The binder covers a largely helical surface of an EF-hand domain-containing protein from Mortierellaceae, where hydrophobic side chains lie among charged ones and neighbouring loops. It is a nanobody, numbered sequentially along its chain, as is the target. Nothing here has been made or tested, so all structures and binding effects are computed predictions.

Target: MASNVTFTDKELKELTEKFTEFDTNKDGRIDVNELDKLVKSLGQSATKEELDFVLKAHDTNSDNGLDLNEFLSLMSSLRKA

Starting nanobody: QVQLVESGGGSVQAGGSLRLSCAASGYTLSDFDTGWFRQAPGKEREGVAALSSGGSRAYYADSVKGRFTVSLDNAKNTVYLQMNSLKPEDTALYYCAALRFYVDSSGRLSFSGYWGQGTQVTVSA

Structure prediction before any mutation:
Amino acid sequence: MASNVTFTDKELKELTEKFTEFDTNKDGRIDVNELDKLVKSLGQSATKEELDFVLKAHDTNSDNGLDLNEFLSLMSSLRKA
Amino acid sequence: QVQLVESGGGSVQAGGSLRLSCAASGYTLSDFDTGWFRQAPGKEREGVAALSSGGSRAYYADSVKGRFTVSLDNAKNTVYLQMNSLKPEDTALYYCAALRFYVDSSGRLSFSGYWGQGTQVTVSA
């Protein structure tokens, strides 16, 4: 799935740092609450329904959290130029 | 700007089928996570089906698995919800949604959500 990601090295580094920053319970996954913190850090807001929606769309193993590859999948729309 | 327009709602007998459409203008839907929410009277709004950006993955709520199918037609820039074996409890106002992270005009990473106005589905016993 994420194996063909087109992020630059700089983008990948930044996204990996964000993943690590927001995985506050250090279980290797970002849950809906951690995703909410990420969105707030961007100066934006989203409802829990919206965040659960995007999480569910990318949560390939249905464990209610995003691992790094699933997180990168969520961010893949940034590659559109 | 982005506009999402739902259609295809209506009244149907239990066991029937409907197909909802959500046509987008302003942006390409395949760049978004897209899908459907519904809200029945007196209930909280719930996510029904979601399709990942690019259309490679689909999620369904347990209450609709096996009966509903979400899909994207890139040529028409339209997301669909095919609803089969409808039950009275499927009666609700159905909204399509498109959500993504993006880079805004100032170069900052942002998040956005776009919603349709809703289309009513009524299922009679």

Each mutant is compared with the incumbent, the best design so far.

## T34V

The binder's Thr34, in CDR1, grazes the target's Phe53. What happens when T34V trades its hydroxyl for a methyl?

Prediction: Binding is predicted to be unchanged. Valine stays just as peripheral, and the binder's Ala50 loses contact with the target's Ala57.

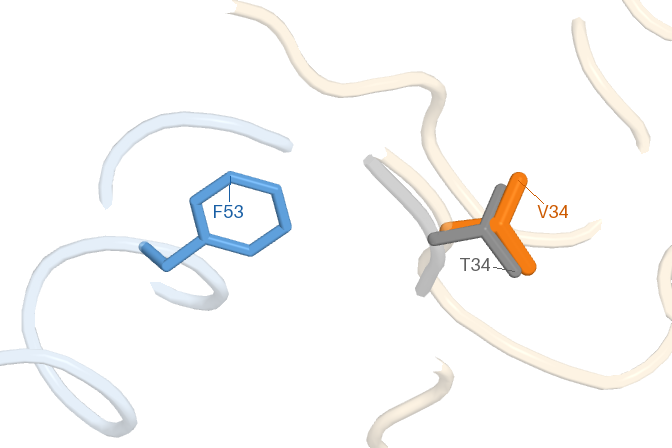
T34V beside target Phe53, with the old side chain gray, the new one orange and the target blue. Here and below, any dashes link polar atoms that lie close in one sampled model; a bond that most other predictions lack is treated as absent in the text.

## S106D

The binder's Ser106, in CDR3, has no lasting target contact. Does the negative charge of S106D matter?

Prediction: The edit is predicted to be harmless. Aspartate finds no partner either.

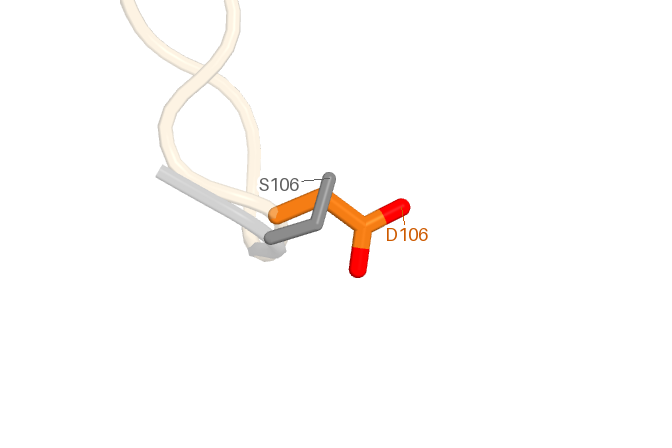
S106D, with no target residue close enough to draw.

## F101Y

In CDR3, the binder's Phe101 rests against the target's Leu35, Val39, Leu74 and Met75. How does F101Y, adding one hydroxyl, fare?

Prediction: Predicted affinity falls sharply. The mutant cannot be placed reliably, but a hydroxyl would plausibly be costly to bury in this hydrophobic pocket.

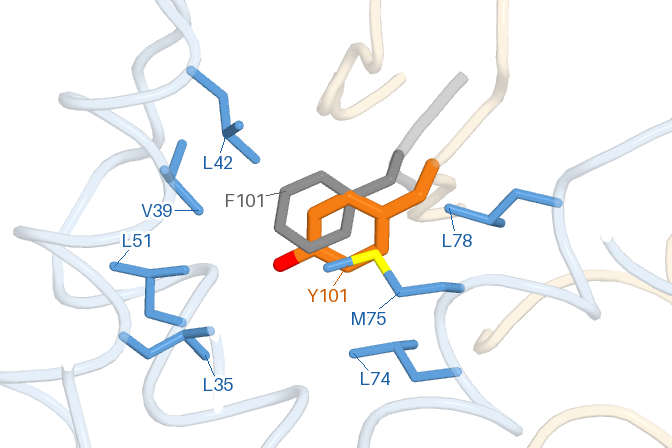
F101Y amid target residues including Leu35, Val39, Leu74 and Met75.

## L109F

The binder's Leu109, in CDR3, touches the target's Leu42 and Leu78. What does the aromatic ring of L109F do?

Prediction: Predicted binding is unchanged. Phenylalanine meets the same leucines, suggesting that either hydrophobic shape serves.

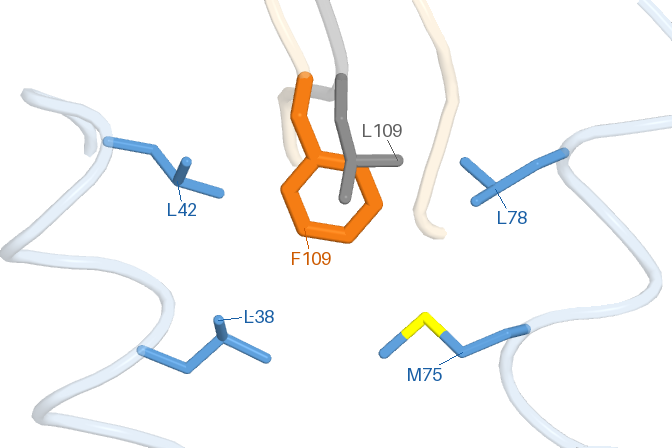
L109F near target Leu38, Leu42, Met75 and Leu78.

## D31F+D33G

In the binder's CDR1, Asp31 forms a salt bridge with the target's Lys80, while Asp33 touches Val54 and Ala57 and hydrogen-bonds to His58. What follows from D31F+D33G?

Prediction: The mutant ranks lower, and its pose is uncertain. Losing the carboxylates' polar contacts may be responsible, but neither edit is isolated.

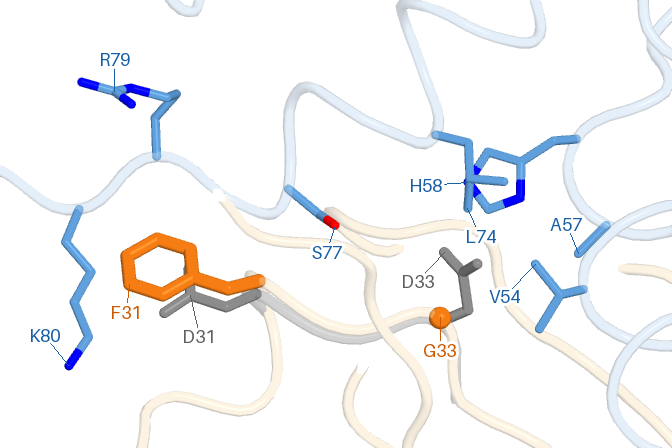
D31F+D33G near target residues including Val54, His58 and Lys80.

## R57N+G113K

The binder's Arg57, in CDR2, lies against the target's Thr60, and its Gly113, in CDR3, brushes Glu50. Where does R57N+G113K rank?

Prediction: Predicted affinity rises, making this the incumbent. Asn57 keeps the Thr60 contact and hydrogen-bonds to the backbone of the target's Ala57, while Lys113 forms a salt bridge with Glu50. Either new polar contact could explain the gain.

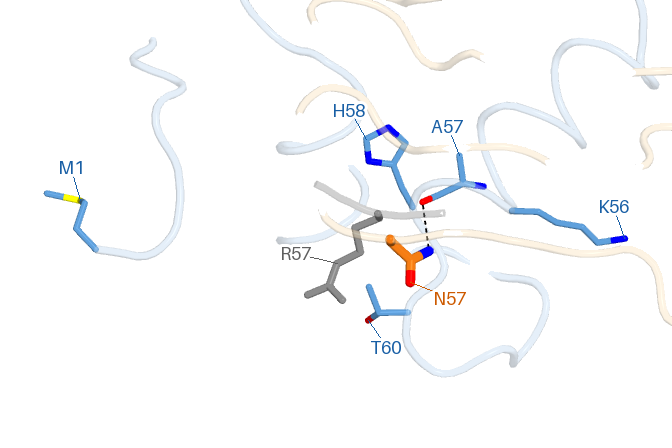
R57N near target residues including Ala57 and Thr60.

## S52N

The binder's Ser52, in CDR2, touches the target's Ala57. What comes of a larger polar group, through S52N?

Prediction: Predicted binding is reduced. Asparagine touches both Ala57 and the target's His58, so the contacts do not explain the loss.

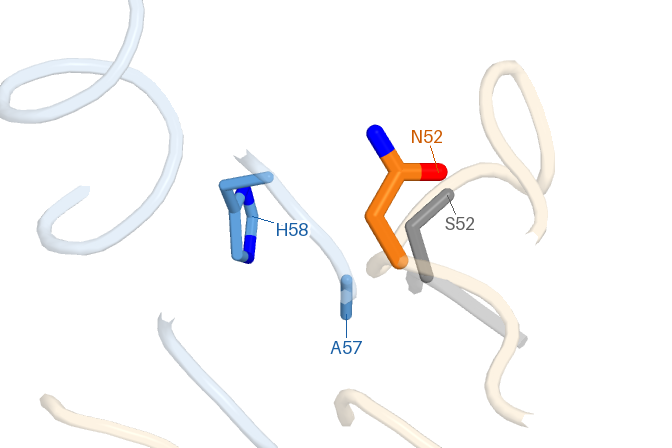
S52N beside target Ala57 and His58.

## D104E

The binder's Asp104, in CDR3, skims the target's Glu11. Does lengthening it with D104E matter?

Prediction: The mutant ranks about level. Glutamate makes no stable contact, and additions elsewhere, including the binder's Leu109 against the target's Leu15, bring no net gain.

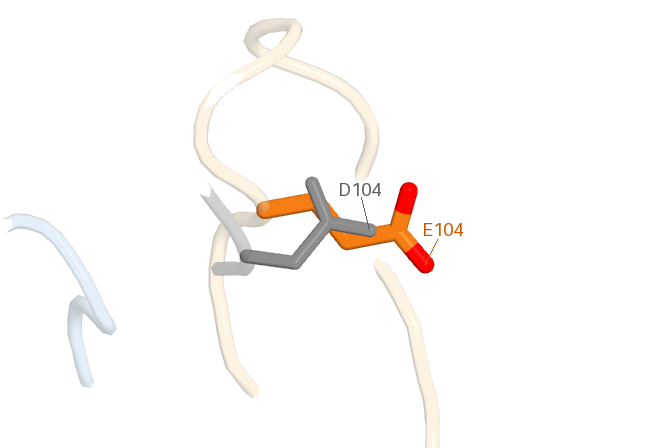
D104E, with no target residue within drawing range.

## Y102F+K113P

In the binder's CDR3, Tyr102 leans on the target's Leu78 and Lys113 pairs with Glu50. What does Y102F+K113P do?

Prediction: Predicted affinity decreases. Phe102 only grazes Leu78, and Pro113 touches Glu50 without a salt bridge. The lost charge is a plausible cause, though both edits act together.

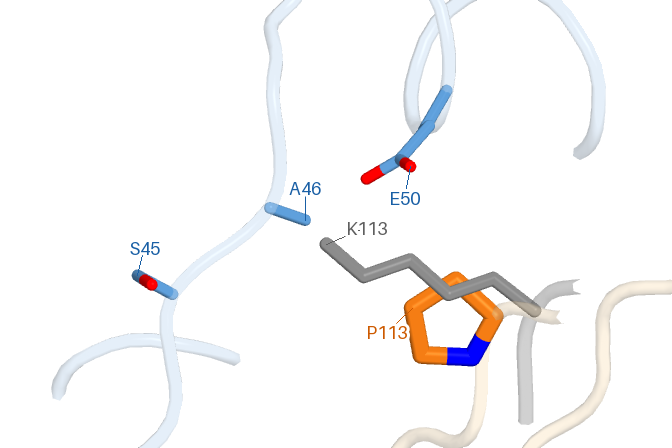
K113P near target Ser45, Ala46 and Glu50.

## L99Y

The binder's Leu99, in CDR3, contacts the target's Glu50, Phe53 and Val54. How does L99Y suit this mixed surface?

Prediction: The edit is predicted to be helpful and joins the incumbent. Tyrosine touches Val54 and hydrogen-bonds to Glu50, probably suiting the spot by combining a ring with a polar tip. Nearby contacts shift: the binder's Tyr59 meets Phe53 as its Phe37 leaves, and its Gly47 backbone bonds to the target's Glu49.

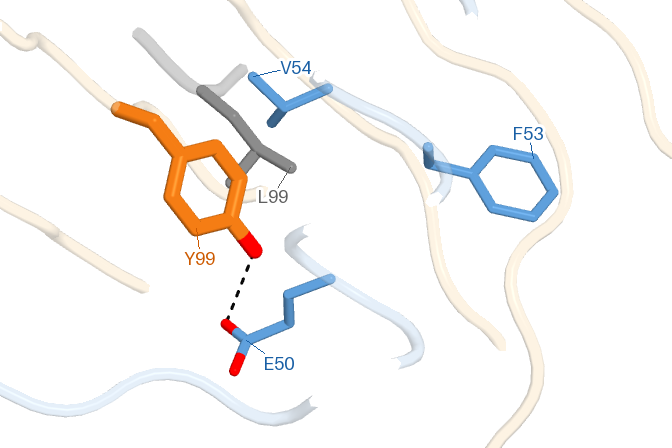
L99Y beside target Glu50, Phe53 and Val54.

## V103L

The binder's Val103, in CDR3, touches the target's Glu11 and Leu15, with backbone hydrogen bonds to Ser76 and Leu78. What does the extra carbon of V103L change?

Prediction: Predicted binding is unchanged. Leucine keeps these contacts and reaches the target's Phe7 and Ser77, perhaps offset by the binder's Leu109 losing its hold on the target's Glu14 and Leu15.

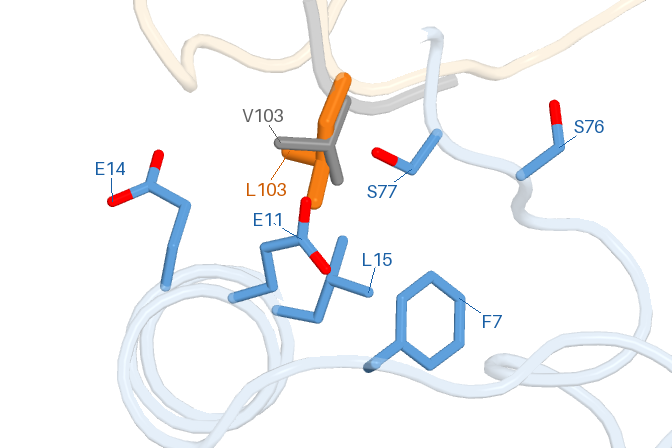
V103L near target residues including Phe7, Glu11 and Leu15.

## S52N with Tyr99

In the present incumbent, the binder's Ser52 touches the target's His58. How does S52N fare here?

Prediction: Predicted affinity increases, and Asn52 is carried forward. It touches the target's Ala57 and His58, and the binder's Asn57 regains its bond to the Ala57 backbone. Only L99Y separates this from the earlier, lower-ranking attempt, so the benefit seems to depend on the rearranged interface.

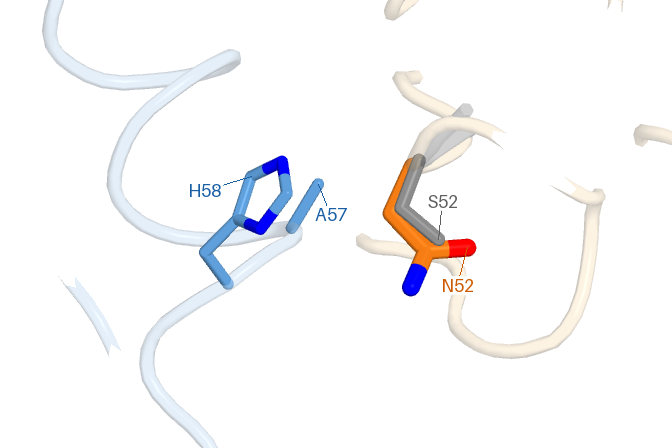
S52N next to target Ala57 and His58.

## D31Y+S106D

Neither Asp31 nor Ser106 of the binder now holds a steady contact. What is the effect of D31Y+S106D?

Prediction: The pair is predicted to be harmless. Tyr31 hydrogen-bonds to the backbone of the target's Ala81, and Asp106 brushes Lys10. A bond to a possibly mobile chain end may be worth little.

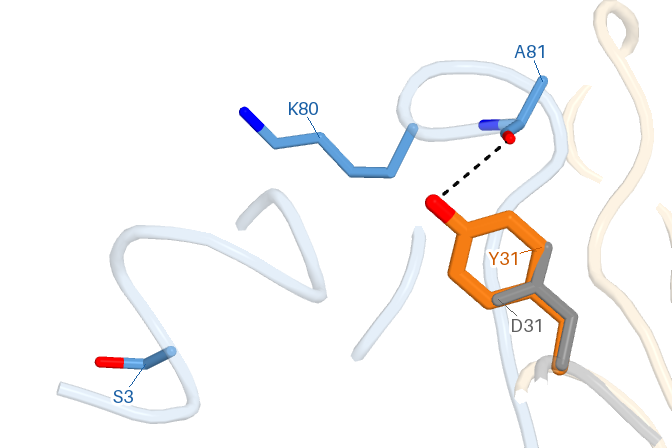
D31Y near target Ser3, Lys80 and Ala81.

## S105D+S106D

The binder's Ser105 and Ser106, in CDR3, lack regular partners. What do the two charges of S105D+S106D do?

Prediction: The ranking holds about steady. Asp105 skims the target's Leu78 and Arg79, and Asp106 its Lys10, without forming salt bridges.

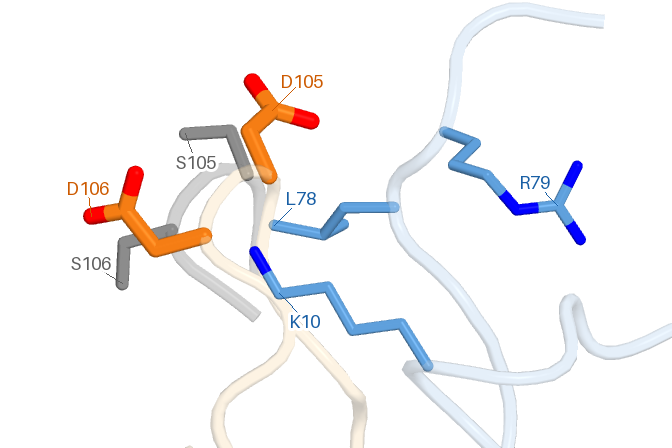
S105D+S106D near target Lys10, Leu78 and Arg79.

## S110R

The binder's Ser110, in CDR3, grazes the target's Leu42. How does the long, positive side chain of S110R fare?

Prediction: Predicted affinity stays level. Arginine also just grazes Leu42, its charge finding no target partner.

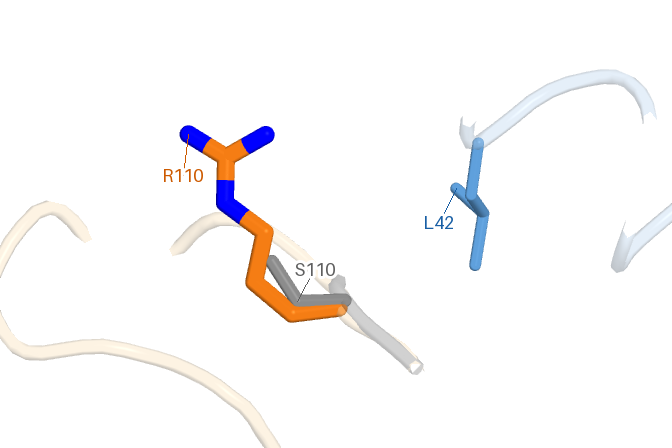
S110R beside target Leu42.

## S106D on the present incumbent

The binder's Ser106 still has no lasting contact. What does S106D do alone in this background?

Prediction: Predicted binding is again unchanged. Aspartate remains unengaged, probably facing solvent.

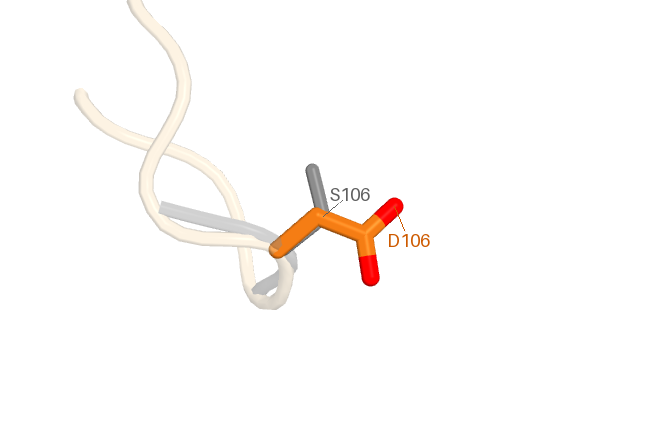
S106D, with no target residue near enough to show.

## S105D+R108P

In the binder's CDR3, Ser105 has no steady partner and Arg108 brushes the target's Glu14. Where does S105D+R108P rank?

Prediction: It ranks about even. Pro108 still brushes Glu14. Asp105 hydrogen-bonds to the target's Thr8 and forms a salt bridge with Arg79, but sits near the like-charged Glu11, which may cancel the benefit.

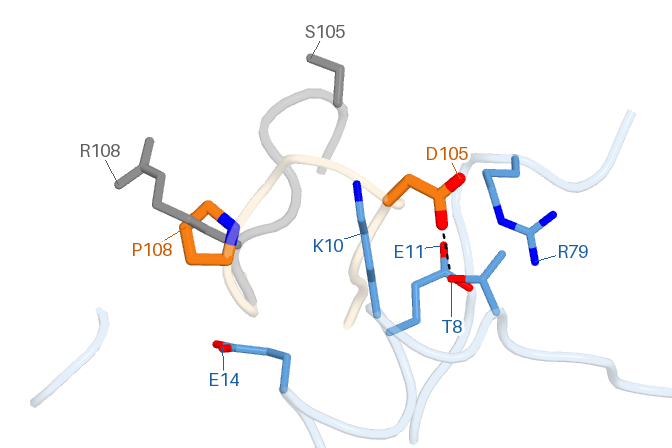
S105D+R108P near target Thr8, Glu11, Glu14 and Arg79, with the old binder laid onto the new pose.

## Y102F

The binder's Tyr102 rests on the target's Leu78. What happens when Y102F alone removes its hydroxyl?

Prediction: The edit is predicted to be harmless, and the ring keeps its contact. This points to K113P as the cause of the earlier loss, although the background has since changed.

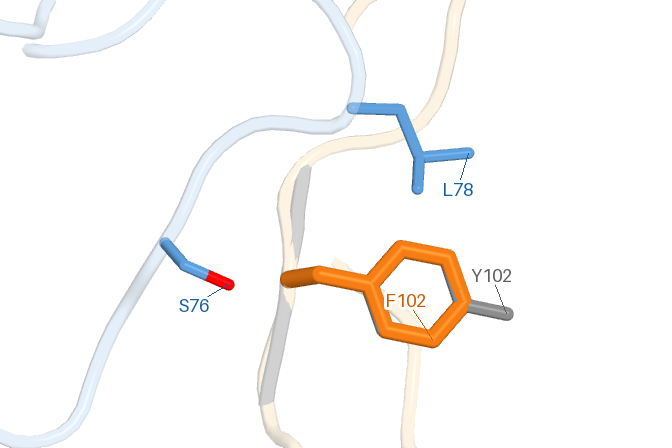
Y102F beside target Ser76 and Leu78.

## F101M

The binder's Phe101 still sits among the target's Leu35, Val39, Leu74 and Met75. How does F101M, hydrophobic but flexible, compare?

Prediction: Predicted affinity falls steeply. Of those pocket residues, methionine reaches only Met75. Taken with the tyrosine result, this suggests the pocket needs both phenylalanine's shape and its nonpolar character.

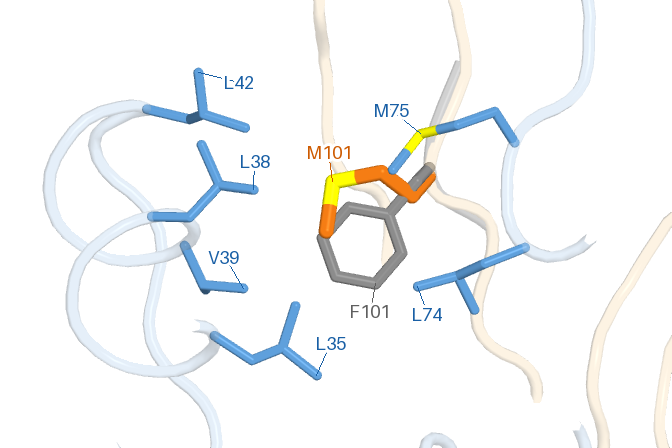
F101M amid target residues including Leu35, Val39, Leu74 and Met75.

## What this target wants

The best design combines S52N+R57N+L99Y+G113K. It ranks far higher than the start, with a moderately confident predicted interface.

Final nanobody: QVQLVESGGGSVQAGGSLRLSCAASGYTLSDFDTGWFRQAPGKEREGVAALNSGGSNAYYADSVKGRFTVSLDNAKNTVYLQMNSLKPEDTALYYCAAYRFYVDSSGRLSFSKYWGQGTQVTVSA

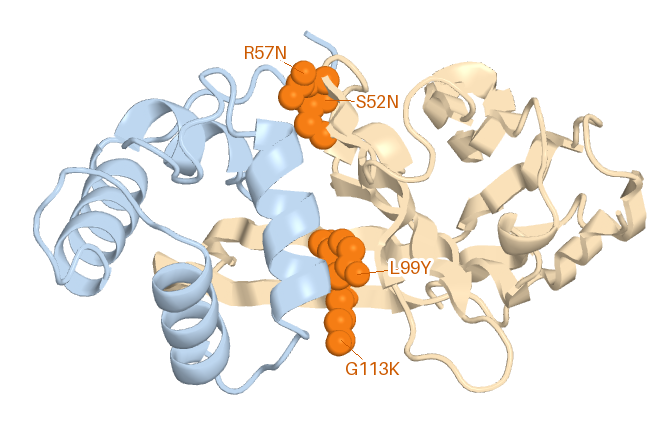
The final complex, target pale blue and binder pale orange, with side chains differing from the start as orange spheres.

The predictions favor phenylalanine at binder position 101, filling the hydrophobic pocket, and strongly disfavor tyrosine or methionine there. Around it, binder positions 102, 103 and 109 accept similar aromatic or hydrophobic side chains.

The target's Glu50 appears to want hydrogen-bond donors and positive charge, supplied by the binder's Tyr99, Trp115 and Lys113; proline at 113 is best avoided. Near the target's Ala57 and His58, the predictions favor the binder's Asn57, tested only together with Lys113, and Asn52, but only with Tyr99 present. Keeping the binder's Asp33 bonded to His58 looks prudent, although it is never changed alone. Edits at binder positions 104 to 106, 108 and 110 bring no predicted gain, even when they add contacts.